The target is a peptidase domain protein from Cyanobacteriota.

Target sequence: MRFFKNLGILTLTTALFATPSIAENANFGELTLTPGFKKTSIRGYTDGSYSLPSIANRDRNNNACIGFASPAPDHVIILQKDFARLQIKVNSRGKDTTLVIKGPGGTIRCGDDTGKTKDASISDTKWKAGEYQVWVGSIESKQTWNYTLFIQE

Starting minibinder sequence: VPSYLSPGRQEDMRLFLAALLRNAAEEIAEAERSGSGETAEDIARDAEEILQHYLRKLEREYREQ

Co-folded model of the target and the binder:
Amino acid sequence: MRFFKNLGILTLTTALFATPSIAENANFGELTLTPGFKKTSIRGYTDGSYSLPSIANRDRNNNACIGFASPAPDHVIILQKDFARLQIKVNSRGKDTTLVIKGPGGTIRCGDDTGKTKDASISDTKWKAGEYQVWVGSIESKQTWNYTLFIQE
Amino acid sequence: VPSYLSPGRQEDMRLFLAALLRNAAEEIAEAERSGSGETAEDIARDAEEILQHYLRKLEREYREQ
Repeated sequence: MRFFKNLGILTLTTALFATPSIAENANFGELTLTPGFKKTSIRGYTDGSYSLPSIANRDRNNNACIGFASPAPDHVIILQKDFARLQIKVNSRGKDTTLVIKGPGGTIRCGDDTGKTKDASISDTKWKAGEYQVWVGSIESKQTWNYTLFIQE
Repeated sequence: VPSYLSPGRQEDMRLFLAALLRNAAEEIAEAERSGSGETAEDIARDAEEILQHYLRKLEREYREQ
């Protein structure tokens, strides 16, 4: 219910076809990946008061989606083919960051801690080809924290 | 009001709760339209679990200041 019914809520954003969506533009740019790519990094910073549960309460693996970010996604990642596995990690130097990723078909992936660190991460399987919108958030709103986003298979 | 909720964190709590509860209400409405699935009690309990997870993280931030 929560995994697929949240997709129904998110389809409301597609009903706004008459206006360009700011959510289609990423704050820190777009990246295109194909299988076999070398480990990649992108820099950004957190900011904003957009409550990330507004995207979804839980992801496909039943992880809670929490934190605050820009309403616009911070990164867009284009996967040209299916990936069996991807790891996406935020190096925020121990700042309590969070991650929300919205992909094809409205699939949601969320992460907030990596083991004993507060750096957000997602490690998951079955990444379909298509567009992925990435929000990097902070546990408290309006925190401006520099980070490096690392992406690898 | 717990001591770890400064005025700024109280506003964060309000924004978080508004989104969480809006999503829970939509899930309840969808479950009613579908005629089966999770009950309103199940959906509310899940929202409470998410809130408790969030509160534990805020409390940790307060302790580590």

Every structure and every effect on binding described here is computed, not measured.

## F16Y

F16, on the binder's first helix, rests against P53 and I66 of the target. With tyrosine in its place, the mutant is predicted to bind worse than the starting design. No reliable pose emerges, but the added hydroxyl may be hard to accommodate on this nonpolar patch.

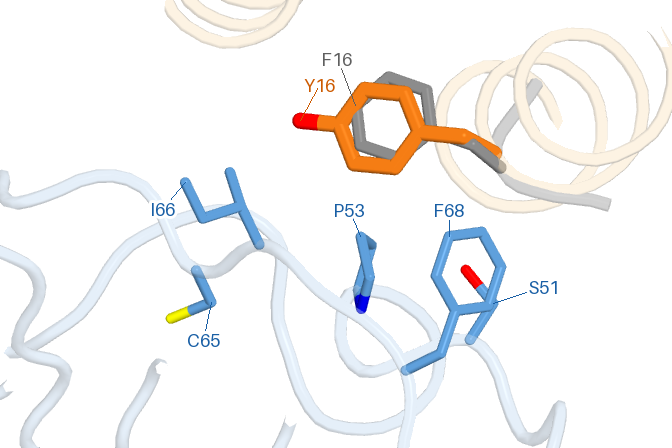
F16Y, with the old side chain in gray, the new one in orange, and target residues S51, P53, C65, I66 and F68 in blue. In every panel, a dashed line is a polar contact in that particular model; the text goes by what most predictions agree on, which may be fewer bonds.

## D12E

The binder's D12 touches target F68 and hydrogen bonds to the backbone and side chain of target S141. Predicted affinity falls when it becomes glutamate, and the binder's placement is uncertain. Since the charge is unchanged, the extra length is the likely problem.

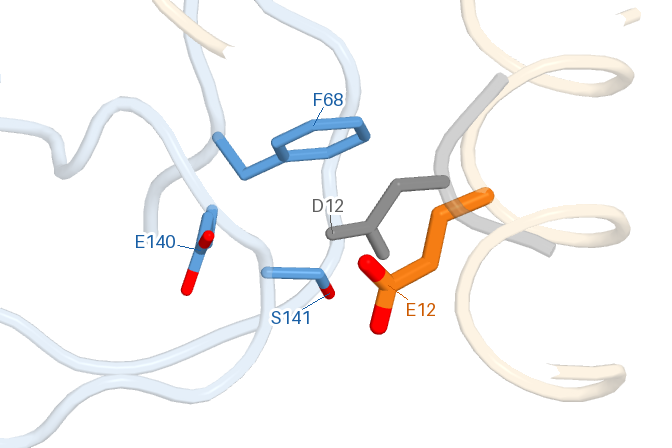
D12E beside target F68, E140 and S141.

## A19H/N23R/Y54I

In the starting binder, A19 lies against target P53 and S54, N23 hydrogen bonds to target N57 and the P53 backbone, and Y54 meets target F68 and I139. The triple mutant underperforms in silico and has no dependable pose. Crowding by histidine or arginine, lost hydrogen bonds or the missing aromatic ring could each be responsible.

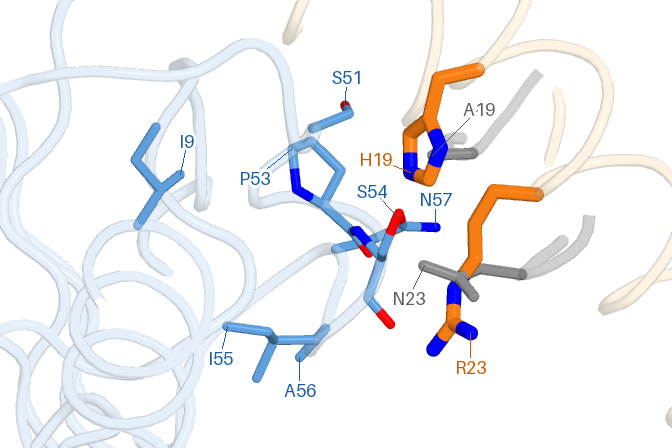
N23R and A19H with target I9, S51, P53, S54, I55, A56 and N57.

## D12T

Threonine replaces the binder aspartate that contacts target F68 and S141. This mutant is a poorer predicted binder, so the starting design stays. The new contacts cannot be assigned with confidence, though a branch next to the backbone may fit badly here.

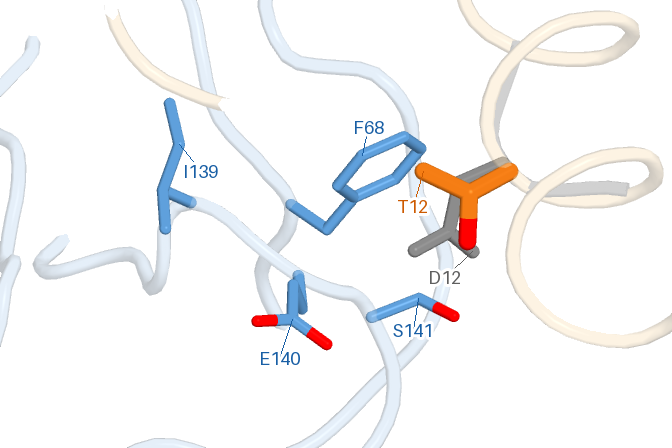
D12T laid onto the earlier design's pose, with target F68, I139, E140 and S141.

## F16L/A19V/L20V

These changes lie together on the first helix, where F16 touches target P53 and I66, A19 touches target P53 and S54, and L20 touches target N57. Predicted affinity rises sharply, and the mutant becomes the best design so far.

L16 keeps the old contacts and adds target F68, while V19 extends to target S51. V20 meets target P53 as well as N57, to which its backbone hydrogen bonds. On the second helix, Y54 takes over from H53 against target I66 and gains a hydrogen bond to the target's I139 backbone. Compact aliphatic side chains probably let the binder settle more closely around the proline, although no single change can be given the credit.

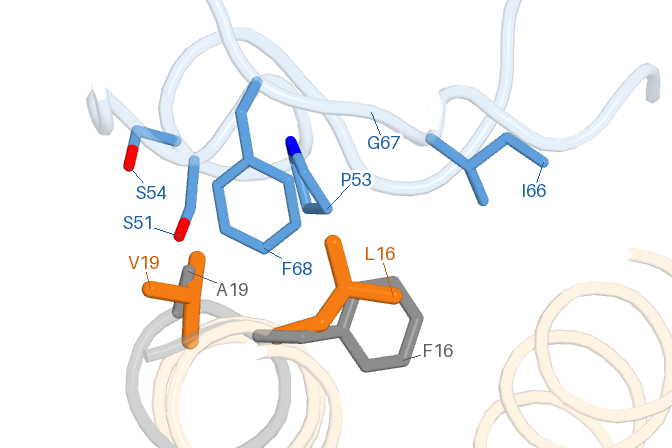
F16L and A19V among target S51, P53, S54, I66, G67 and F68.

## L16I

The binder's L16, in contact with target P53, I66 and F68, is exchanged for its isomer. Predicted binding is about the same, and leucine stays. I16 loses I66 but holds the other contacts, which suggests some latitude in the shape of an aliphatic side chain here.

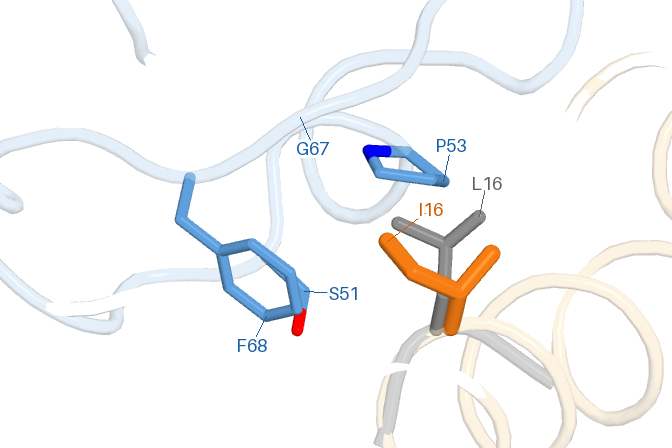
L16I, with the old binder laid onto the new pose, near target S51, P53, G67 and F68.

## N23K

Lysine replaces the binder asparagine that hydrogen bonds to target N57 and the P53 backbone. The change is predicted to destabilize the complex and is dropped. K23 lies along target S54 and N57 without those hydrogen bonds. A short amide, able both to donate and to accept, probably suits this site better than a long cation.

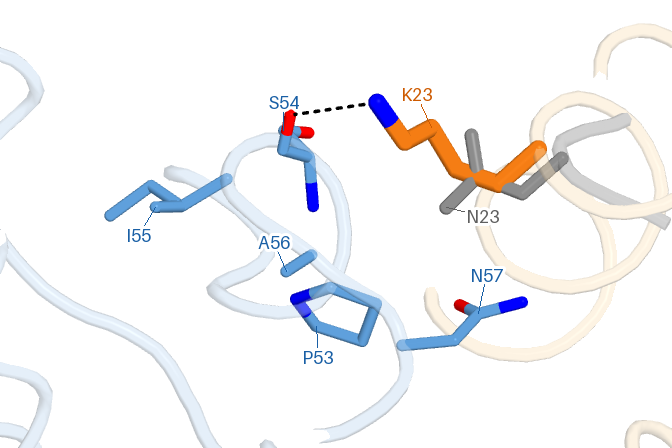
N23K with target P53, S54, I55, A56 and N57.

## L15F/V20M/E61D

In the best design so far, L15 touches target F68, V20 sits against target P53 and N57, and E61 forms a salt bridge with target K118. The mutant is predicted to bind far worse.

F15 contacts target S51 instead of F68, and M20 keeps its neighbors but loses the backbone hydrogen bond to N57. D61 retains the salt bridge, with the like charge of target E140 now nearby in addition to that of D96. The larger side chains may unseat the first helix, but their effects cannot be separated from that of the shorter acid.

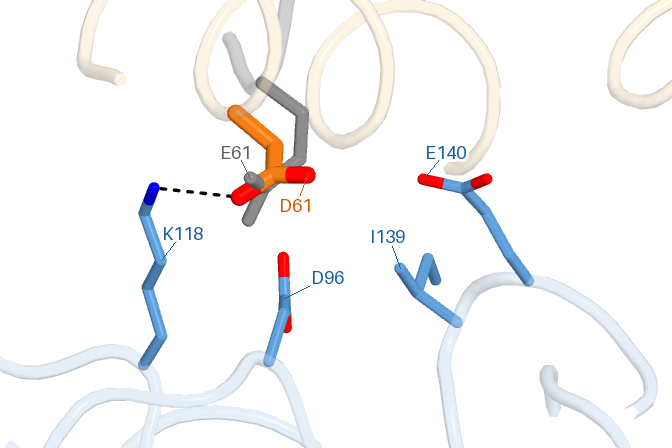
E61D near target D96, K118, I139 and E140.

## L17S

L17 belongs to the binder's first helix and makes no consistent contact with the target. The serine mutant outperforms the best design so far in silico and takes its place. S17 does not engage the target either, so the contacts leave the gain unexplained.

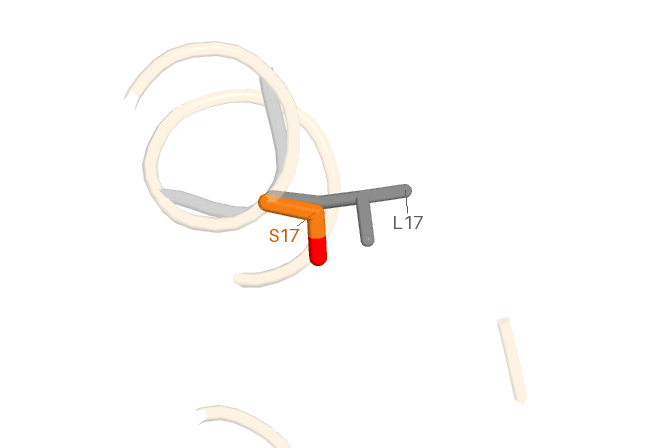
L17S, with no target residue close enough to draw.

## A44L

This change enlarges A44, a residue of the binder's second helix with no steady partner on the target. Predicted affinity holds level, and alanine is retained. Leucine also stays out of the interface, which probably explains the indifference.

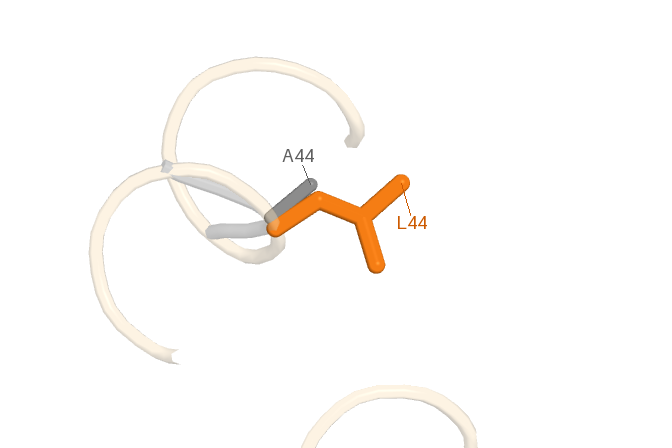
A44L, with no target residue within drawing range.

## E64G

Near the binder's C terminus, E64 pairs with target K118. Replacing it with glycine makes little difference to predicted binding, and the change is not kept. The salt bridge disappears while binder E61 gains packing against K118, so that neighboring acid may be enough to engage the lysine.

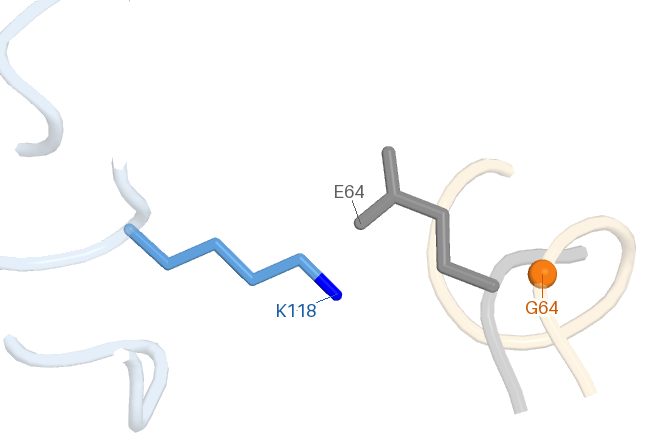
E64G and target K118.

## D12S

Binder D12 still touches target F68 and hydrogen bonds to S141, and now also lies against the like-charged target E140. The serine mutant performs about equally in silico, and aspartate stays.

S12 keeps contact with F68 and E140, along with the hydrogen bond to the S141 backbone. Its small size may be why it is tolerated where glutamate and threonine are not, though those changes are made in the starting design, which may be less forgiving.

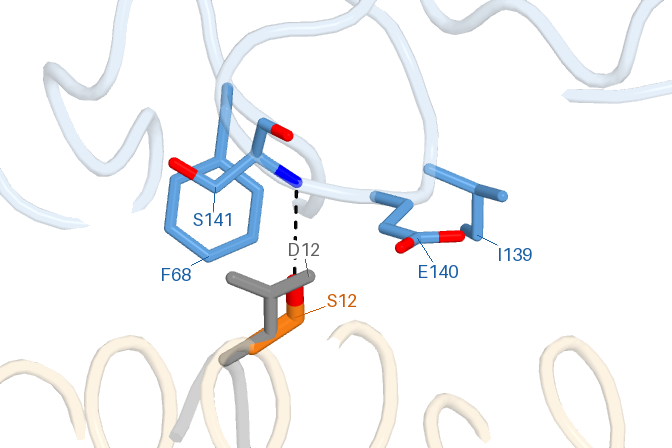
D12S beside target F68, I139, E140 and S141.

## Y62Q

Y62, late in the binder's second helix, has no lasting contact with the target. With glutamine there, the mutant is a better predicted binder and becomes the best design so far. Q62 likewise has no target partner, and binder K57 loses its salt bridge to target D96. Neither observation accounts for the improvement.

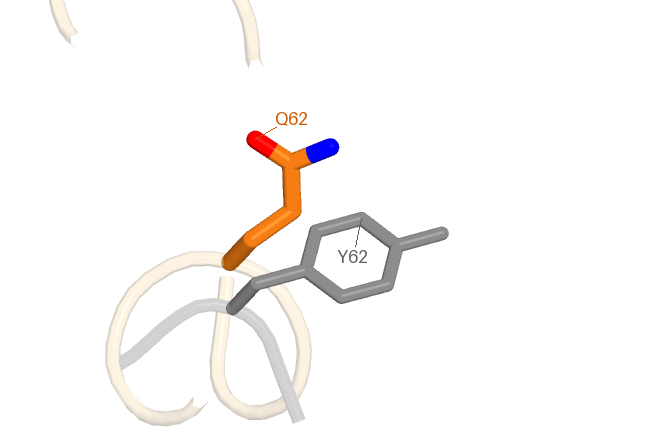
Y62Q, with no target residue near enough to show.

## D12G

Glycine removes the binder side chain that meets target F68, E140 and S141. Predicted affinity is essentially unchanged, and D12 remains. G12 only grazes F68, while binder K57 regains its salt bridge to target D96. The hydrogen bonds to S141 thus appear dispensable in this design, and avoiding a long or β-branched residue may matter more.

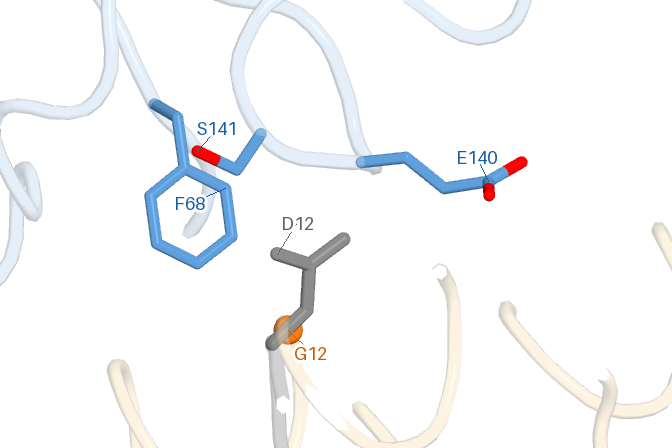
D12G with target F68, E140 and S141.

## K57G

The binder's K57 lies against target I66, D112 and I139 and forms salt bridges with D112 and D113. The glycine mutant is predicted to bind about as well and is not carried forward. G57 makes only faint contact with target D96 and I139. The lysine's interactions may do little more than repay the cost of desolvating and ordering its side chain.

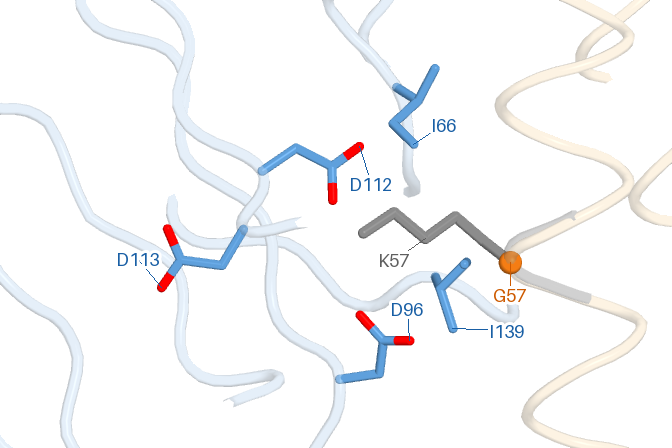
K57G among target I66, D96, D112, D113 and I139.

## E61K

This change reverses the charge of binder E61, which pairs with target K118 but also sits near the target's acidic D96 and E140. Predicted affinity neither rises nor falls appreciably, and glutamate stays. K61 gives up the salt bridge and rests against E140, so relief from repulsion may offset the lost attraction.

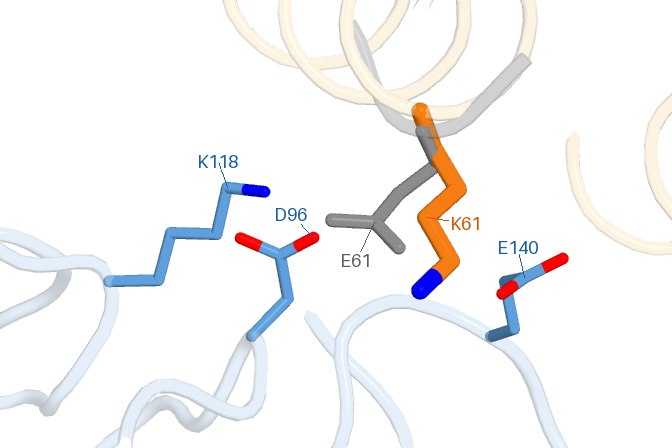
E61K near target D96, K118 and E140.

## The resulting design

The best design overall carries F16L/L17S/A19V/L20V/Y62Q. It is predicted to bind far better than the starting design, and its interface is modelled with confidence.

Final sequence: VPSYLSPGRQEDMRLLSAVVLRNAAEEIAEAERSGSGETAEDIARDAEEILQHYLRKLEREQREQ

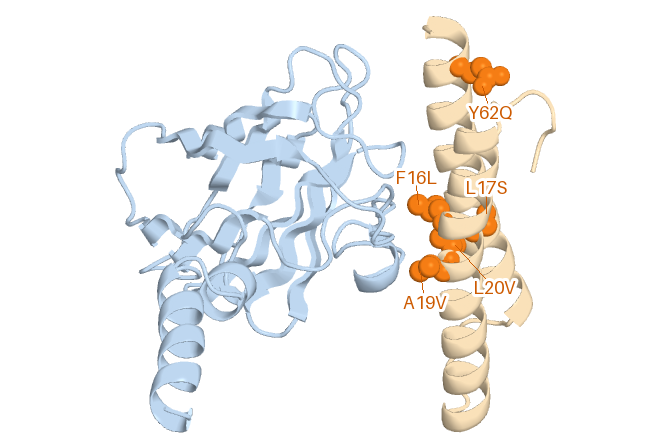
The final complex, with the target in pale blue, the binder in pale orange, and side chains that differ from the start as orange spheres.

The predictions favor a first helix that presents compact aliphatic side chains to the target surface around P53, I66 and F68: leucine or isoleucine at binder position 16, in combination with valines at 19 and 20. Beside them, they favor asparagine at 23, which hydrogen bonds to target N57 and the P53 backbone. Serine at 17 and glutamine at 62 are also preferred, for reasons the contacts do not reveal.

On the second helix, Y54 meets target I66 and I139, although its contribution is never isolated. The charged binder residues at 57, 61 and 64 form salt bridges, yet each can be replaced individually at little predicted cost. Position 12 accepts aspartate, serine or glycine in the improved designs.

The predictions argue against lysine at 23 and, at least in the starting design, against tyrosine at 16 and glutamate or threonine at 12. Bulkier residues at 15, 19 and 20 also call for caution, though that evidence comes only from combined changes.